The starting design, an 84-residue minibinder, laid its β-sheet against a GNAT family N-acetyltransferase from Oxalobacteraceae. All structures were models, and the binding outcomes were predictions drawn from them rather than measurements.

Target: MLTEIRQATQSDHDAICLLAEEINLQHHAHSPHVFSAPPGIERDADFWRAAIDDGDGILLLATREQRVVGLLRARMMLPAETPFLRSRSVCHIGTVVVTVSMQGQGIGKLLLDESERWARSNAAEEIRLEVFDANGAAIGFYDAVGFGMQSHIMTKALLPL

Starting design: MSIKEILESKGFKFNEKNGRILASKNFFGRLLEVVLRKLDDGKTVRLYVQLSFDAYVEEVSIDKLNEALDRIIRILYDKYSHLV

This is the structural model for those sequences.
């Protein structure tokens, strides 16, 4: 089965919204203490319309037999407003999802490889993403393809007295 | 203030295409994104704000947009600023 990587068009909007909602539902199911139940595809519909049209970003789709089975959205970041952080040209990956039935078949790597090519063509010095600590499979995947940890957000629950 | 003046005053880079404004800025090393769509009444906007794993969606009148953005940005500032 051949996997093709291409840029999204507005005709893909419905498929994109459904696939993005799949990851929202997985986050809630896995970590209900962190992620609220998603309210449905309409919440993010305007975001995905804008992302498809985004001239400073890219929205990549993975297709098999013309069915969308994965997506990656990336965008070049502006320099920081604060002077405390060293300024770098950063490509931010905001979303990576592969439909559950197609996971473990290298589709995520194909999407990342193409996003890296795009980032380099835009003079990015690094690619950056966020992943929840509980998602050990994703962390392992990103580590294997060359990502390293930059920072941590630490939490401590305070119970009512 | 106009929608674009509000976005400029808060340091966003933005563009408008197909009836939507996509705005972004670097927010403590993260990509803060705002999508705005003016509704058919010409007076209300659908406001989408995303940072990391947080998303906010509101319909607000244009004359209340500045205050709505400040409120959401303050919530995000409290959550994401100065965490080391």
């Amino acid at each position: 089965m051949l996997t093709e990587i291409r840029q999204a068009t507005q005709s893909d909007h419905d498929a994109i919204c459904l696939l993005a909602e799949e990851i929202n539902l997985q986050h809630h199911a896995h970590s209900p203490h962190v992620f609220s139940a998603p309210p449905g595809i309409e919440r993010d519909a305007d975001f995905w319309r804008a992302a498809i049209d985004d001239g400073d970003g890219i929205l990549l789709l993975a297709t098999r037999e013309q069915r969308v089975v994965g997506l990656l959205r990336a965008r070049m970041m502006l320099p920081a407003e604060t002077p405390f952080l060293r300024s770098r040209s950063v490509c931010h990956i905001g979303t990576v999802v592969v439909t559950v039935s197609m996971q473990g078949q290298g589709i995520g790597k194909l999407l990342l490889d193409e996003s890296e090519r795009w980032a380099r063509s835009n003079a990015a010095e690094e690619i950056r993403l966020e992943v929840f600590d509980a998602n050990g499979a994703a962390i392992g995947f990103y580590d294997a393809v060359g990502f390293g940890m930059q920072s941590h957000i630490m939490t401590k629950a305070l119970l009512p007295l | 203030m106009s929608i674009k003046e509000i976005l400029e005053s808060k340091g966003f880079k933005f563009n408008e295409k197909n009836g939507r404004i996509l705005a972004s800025k670097n927010f403590f090393g993260r990509l803060l994104e705002v999508v705005l769509r003016k509704l058919d009444d010409g007076k209300t906007v659908r406001l989408y704000v995303q940072l990391s794993f947080d998303a906010y969606v509101e319909e607000v009148s244009i004359d209340k947009l500045n205050e709505a953005l400040d409120r959401i940005i303050r919530i995000l500032y409290d959550k994401y600023s100065h965490l080391v």

The binder's sheet covered a target helix bearing Arg43, Asp44, Asp46, Phe47 and Ala50, and reached the target's strand residues Arg73 and Arg75. Binder Asn26 met the target's Met77–Ala80 loop, while binder Phe53 lay near target Phe35 and Phe132. Each step mutated the incumbent, the best binder up to that point.

In step 1, p.Tyr48Arg was predicted to weaken the interaction with the target. The tyrosine had rested against target Arg43, Asp44 and Phe47 and hydrogen-bonded to Asp44. Arginine formed a salt bridge with Asp44 and still touched Phe47, but lost Arg43, and several contacts elsewhere lapsed. The new charge pair apparently could not replace the ring's fit. The incumbent stayed.

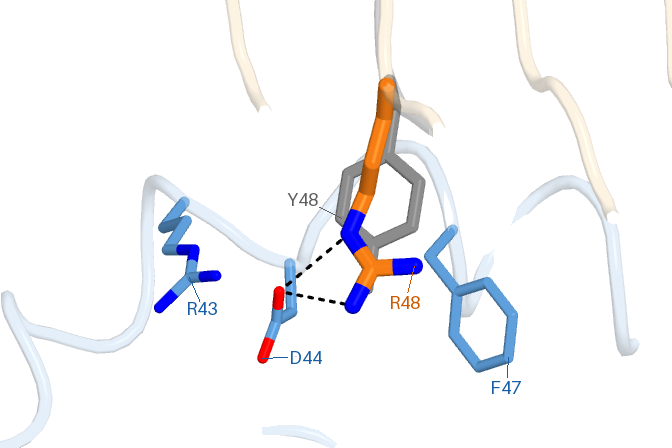
Binder p.Tyr48Arg, with the old side chain gray, the new one orange, and target Arg43, Asp44 and Phe47 blue. In every panel, a dashed line is a polar contact in that particular model; the description keeps to bonds found in a majority of the models.

The p.Ala55Val variant of step 2 came out ahead of the incumbent in predicted binding. Alanine had only grazed target Arg43, whereas valine settled against it, probably covering more of its aliphatic stem. Although binder Gln50 lost contact with target Phe47, the mutation was carried forward.

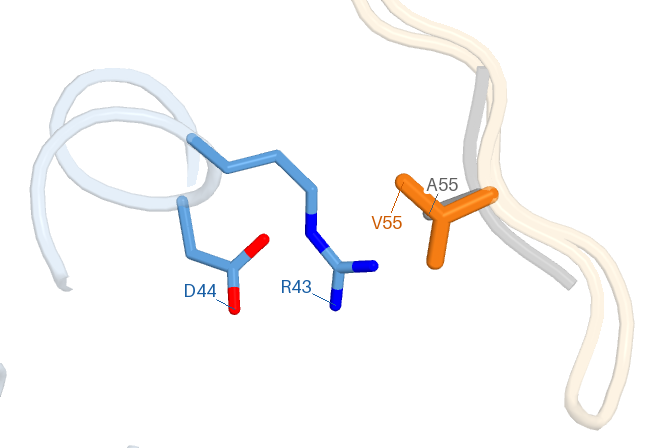
Binder p.Ala55Val beside target Arg43 and Asp44.

Step 3 set p.Leu22Ser against the incumbent, and its computed binding was inferior. Leucine had leaned on target Asp54; serine merely brushed target Ala50. Binder Arg20 switched its salt bridge from target Asp46 to Asp53, and binder Glu33 lost its bridge to target Arg75. Leucine's bulk may have both filled space and positioned these neighbors, and it was retained.

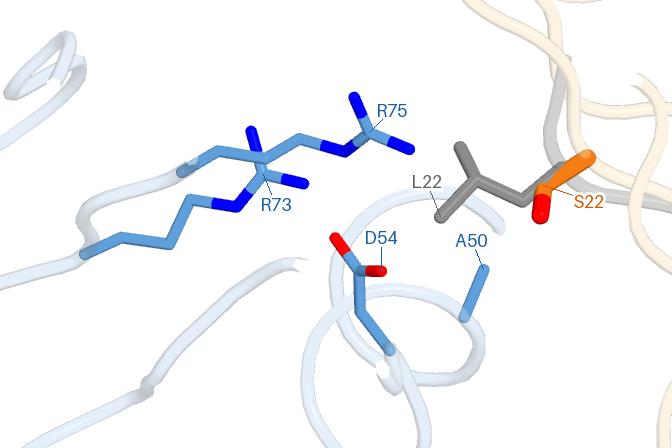
Binder p.Leu22Ser with target Ala50, Asp54, Arg73 and Arg75.

In step 4, p.Phe53Ser versus the incumbent, the variant was expected to bind more weakly. The phenyl ring had nestled among target Phe35, Glu130, Val131 and Phe132. Serine reached only the phenylalanines, and binder Arg30 lost its packing against Glu130. A small polar group presumably left this largely hydrophobic patch underfilled, and the variant was dropped.

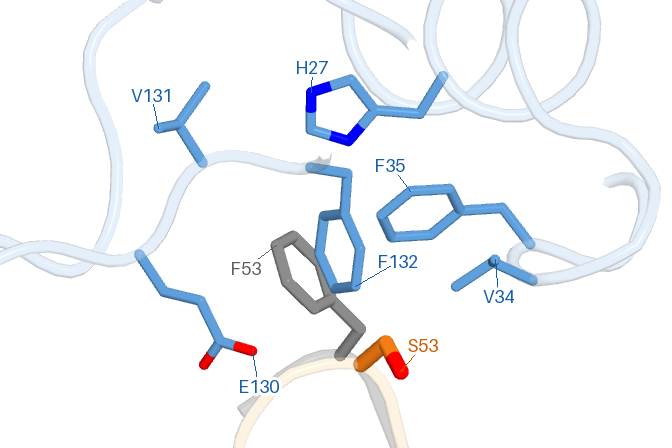
Binder p.Phe53Ser among target His27, Phe35, Glu130, Val131 and Phe132.

Computationally, the step 5 binder carrying p.Arg20His/p.Asn26Met/p.Val35Arg/p.Phe53Ser bound far less favorably than the incumbent. It could not be placed reliably on the target, so its contacts were unknown. The original residues had engaged, respectively, target Asp46 and Arg49, the Leu78–Ala80 loop, the helix face around Phe47, and the Phe132 patch. Serine at position 53 had already been unfavorable alone, but the larger loss could not be assigned to any one mutation. None was kept.

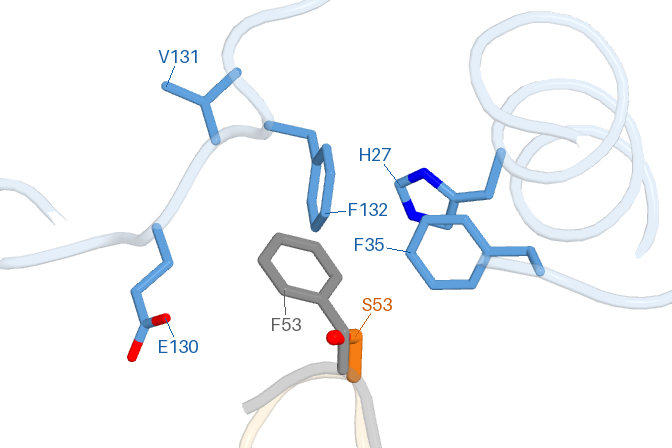
Binder p.Phe53Ser near target Phe35, Glu130 and Phe132, with the step 5 variant laid onto the earlier design's pose.

In step 6, p.Val55Ile was predicted to leave the interaction essentially unchanged. Like valine, isoleucine lay against target Arg43. Binder Arg20 gained packing against target Asp46, while binder Tyr48 lost its hydrogen bond to target Asp44. Either branched side chain seemed sufficient, and valine remained.

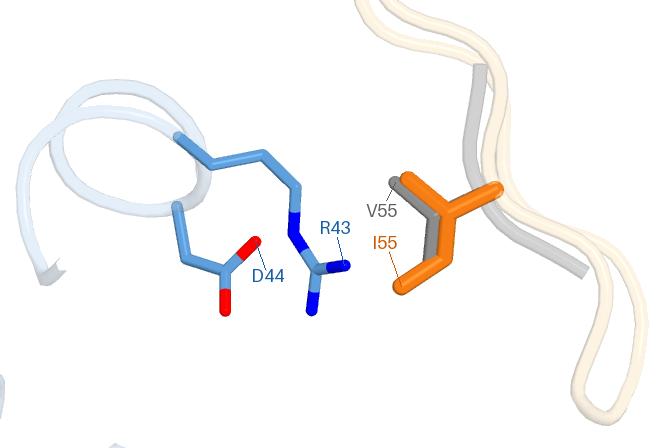
Binder p.Val55Ile beside target Arg43 and Asp44.

The p.Asn26Lys variant of step 7 fell far behind the incumbent in predicted binding. Asparagine had hydrogen-bonded to the backbone of target Leu78 and fitted against Pro79 and Ala80. Lysine touched only target Met77, and binder Lys13 lost its salt bridge to target Asp56. The short amide likely suited the loop in a way that a long, charged chain could not, and it stayed.

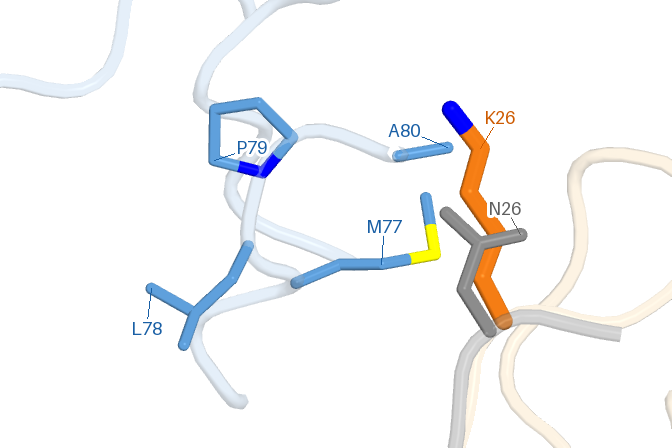
Binder p.Asn26Lys at the target loop of Met77, Leu78, Pro79 and Ala80.

When p.Arg30Gln was set against the incumbent in step 8, their computed binding was indistinguishable. Arginine had lain along target Glu130 and formed a salt bridge with it. Glutamine only skimmed Glu130 and target Met77, and binder Ser52 lost its hydrogen bond to Glu130. These polar contacts apparently contributed little net benefit. The incumbent was unchanged.

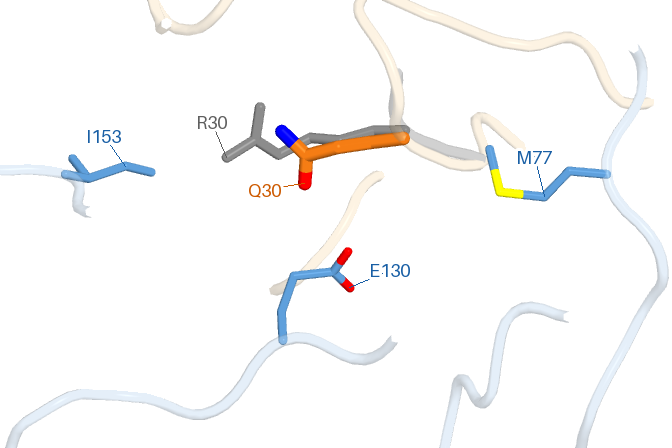
Binder p.Arg30Gln with target Met77, Glu130 and Ile153.

Between the p.Tyr80Gln variant of step 9 and the incumbent, the variant was the weaker predicted binder. Tyrosine, on the binder's second helix, had made only glancing contact with target Ile153. Glutamine made no lasting contact, and binder Arg30 no longer packed against target Glu130. The ring may have supported nearby binder residues, though such small changes explained the result poorly. Tyrosine was kept.

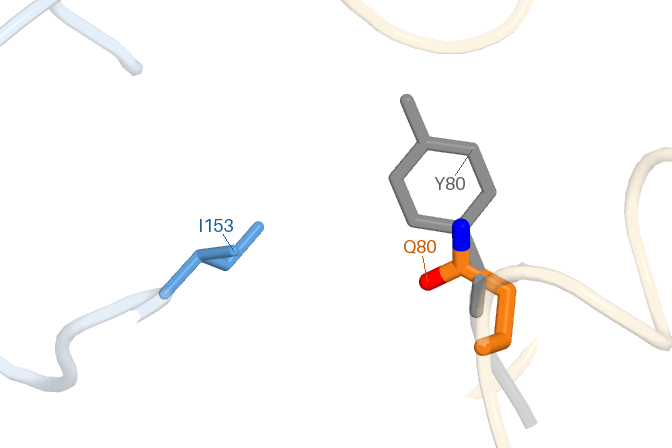
Binder p.Tyr80Gln near target Ile153.

In the step 10 models, the binder carrying p.Arg74Lys compared favorably with the incumbent in binding. Neither side chain at this second-helix position engaged the target consistently, so the contacts offered no explanation. The variant became the incumbent.

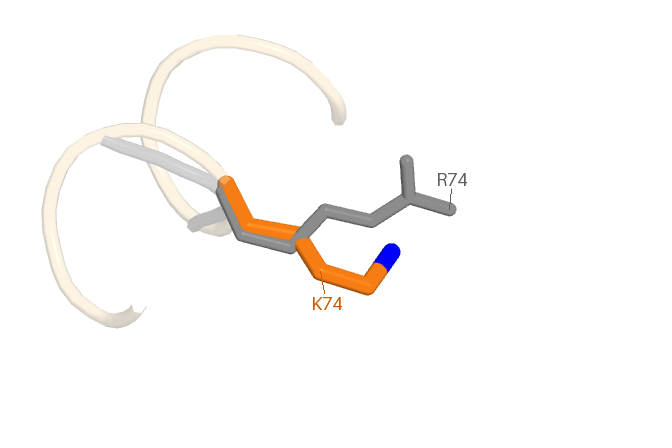
Binder p.Arg74Lys, with no target residue close enough to be drawn.

In step 11, p.Arg20Ile was predicted to strengthen the interaction. Arginine had formed a salt bridge with target Asp46 but also brought its positive charge close to target Arg49. Isoleucine kept the contact with Arg49 without the like charge. Relief of that repulsion plausibly outweighed losing both the bridge and binder Leu31's contact with target Met77. The mutation was carried forward.

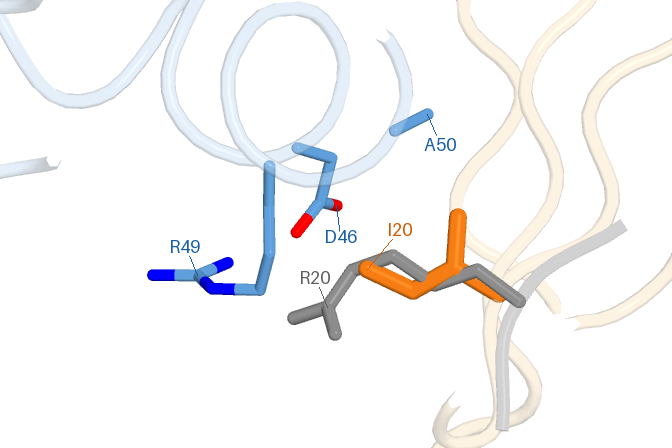
Binder p.Arg20Ile with target Asp46, Arg49 and Ala50.

With p.Arg37Lys, in step 12, predicted binding dropped behind the incumbent's. Lysine preserved both the packing and the salt bridge with target Asp46, and binder Leu31 regained target Met77. However, binder Arg46 lost a hydrogen bond to the backbone of target Arg43. Charge alone seemed insufficient here, and arginine stayed.

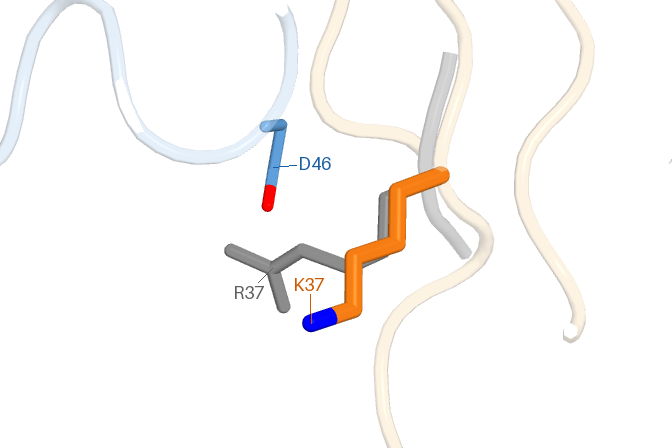
Binder p.Arg37Lys beside target Asp46.

Step 13 compared p.Gly29Asn with the incumbent and found their modeled binding about equal. Glycine had hydrogen-bonded to target Arg128 through its backbone. Asparagine also bonded to Arg128, and binder Leu31 again reached target Met77. The loop appeared to tolerate a side chain without benefiting, and glycine remained.

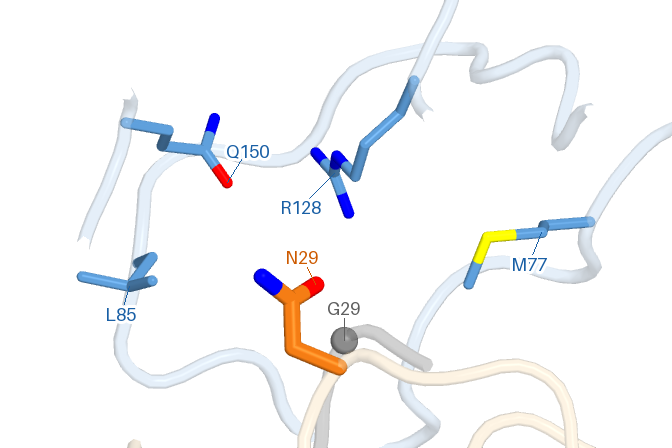
Binder p.Gly29Asn with target Met77, Leu85, Arg128 and Gln150.

In step 14, p.Arg37His versus the incumbent, the variant was expected to bind less tightly. Histidine still touched target Asp46, but a hydrogen bond replaced the salt bridge. As with lysine, binder Arg46 lost its bond to the target Arg43 backbone, suggesting that the guanidinium group at position 37 helped organize this region. The variant was set aside.

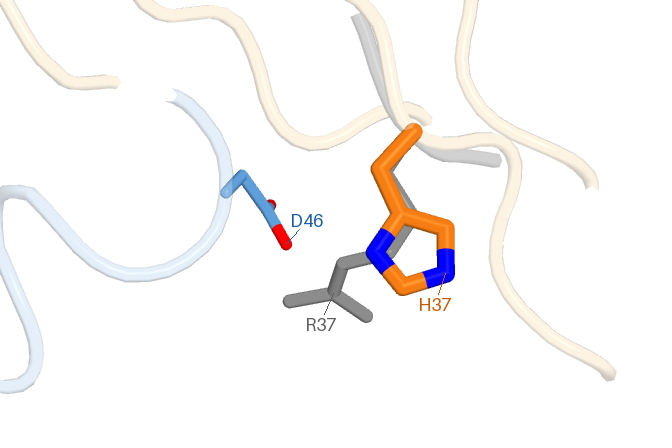
Binder p.Arg37His beside target Asp46.

Computationally, the step 15 binder carrying p.Lys10His/p.Asn15Ser/p.Ile75Lys/p.Tyr77His bound more favorably than the incumbent. These positions, in the binder's helices and first strand, made no persistent target contact before or after. Binder Leu31 recovered target Met77, but that had also happened in steps without a gain. The improvement was unexplained and attributable to no single mutation, and all four were carried forward.

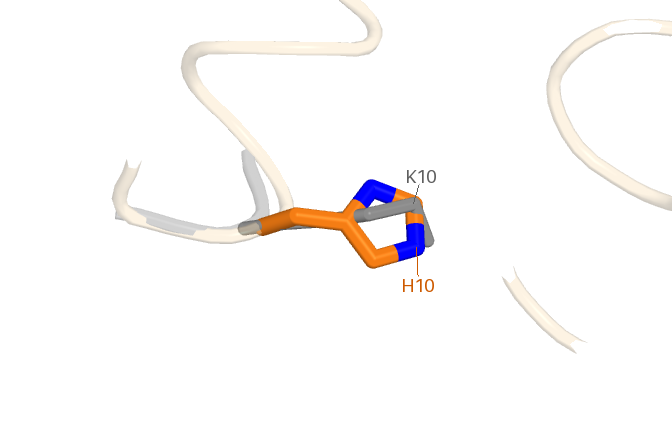
Binder p.Lys10His, with no target residue close enough to be drawn.

In step 16, p.Ser24Asn made no appreciable difference to the predicted interaction. Asparagine kept serine's hydrogen bond to target Arg75 and added packing against it. Meanwhile, binder Glu33 came near the like charge of target Asp54, and binder Leu31 lost target Met77. These changes may have canceled out, and serine was retained.

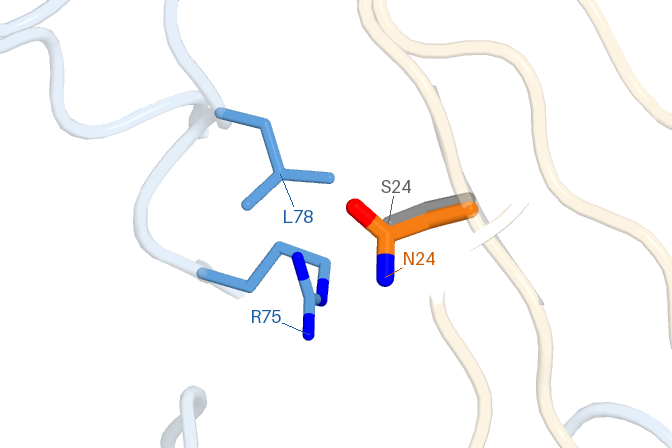
Binder p.Ser24Asn with target Arg75 and Leu78.

The best design overall was therefore that of step 15, carrying p.Lys10His/p.Asn15Ser/p.Arg20Ile/p.Ala55Val/p.Arg74Lys/p.Ile75Lys/p.Tyr77His. It was predicted to bind far better than the starting design, through a confidently modeled interface.

Final design: MSIKEILESHGFKFSEKNGIILASKNFFGRLLEVVLRKLDDGKTVRLYVQLSFDVYVEEVSIDKLNEALDRIIKKLHDKYSHLV

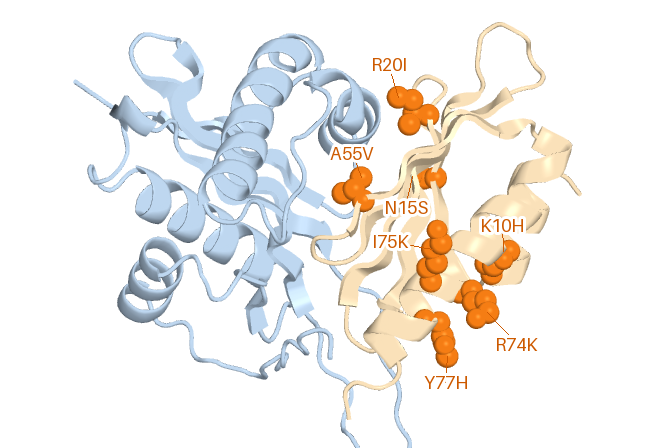
The whole final complex, with the target pale blue, the binder pale orange, and side chains differing from the start as orange spheres.

Against this target, the predictions favored a short amide at binder position 26 for the target's Leu78 backbone, and aromatic rings at binder positions 48 and 53 for target Phe47 and the Phe35/Phe132 patch. They also favored aliphatic side chains on the binder: leucine at 22 near target Ala50 and Asp54, isoleucine at 20 against target Arg49, and valine or isoleucine at 55 against target Arg43. Target Asp46 was best served by arginine at binder position 37, and tyrosine was preferred to glutamine at binder position 80. Binder positions 24, 29 and 30 tolerated the polar replacements tried, and some gains arose away from the interface for unknown reasons. The changes to avoid were shrinking binder residue 22 or 53 to serine, placing lysine at 26, trading the ring at 48 for a charge pair and, by inference, setting a positive charge beside target Arg49.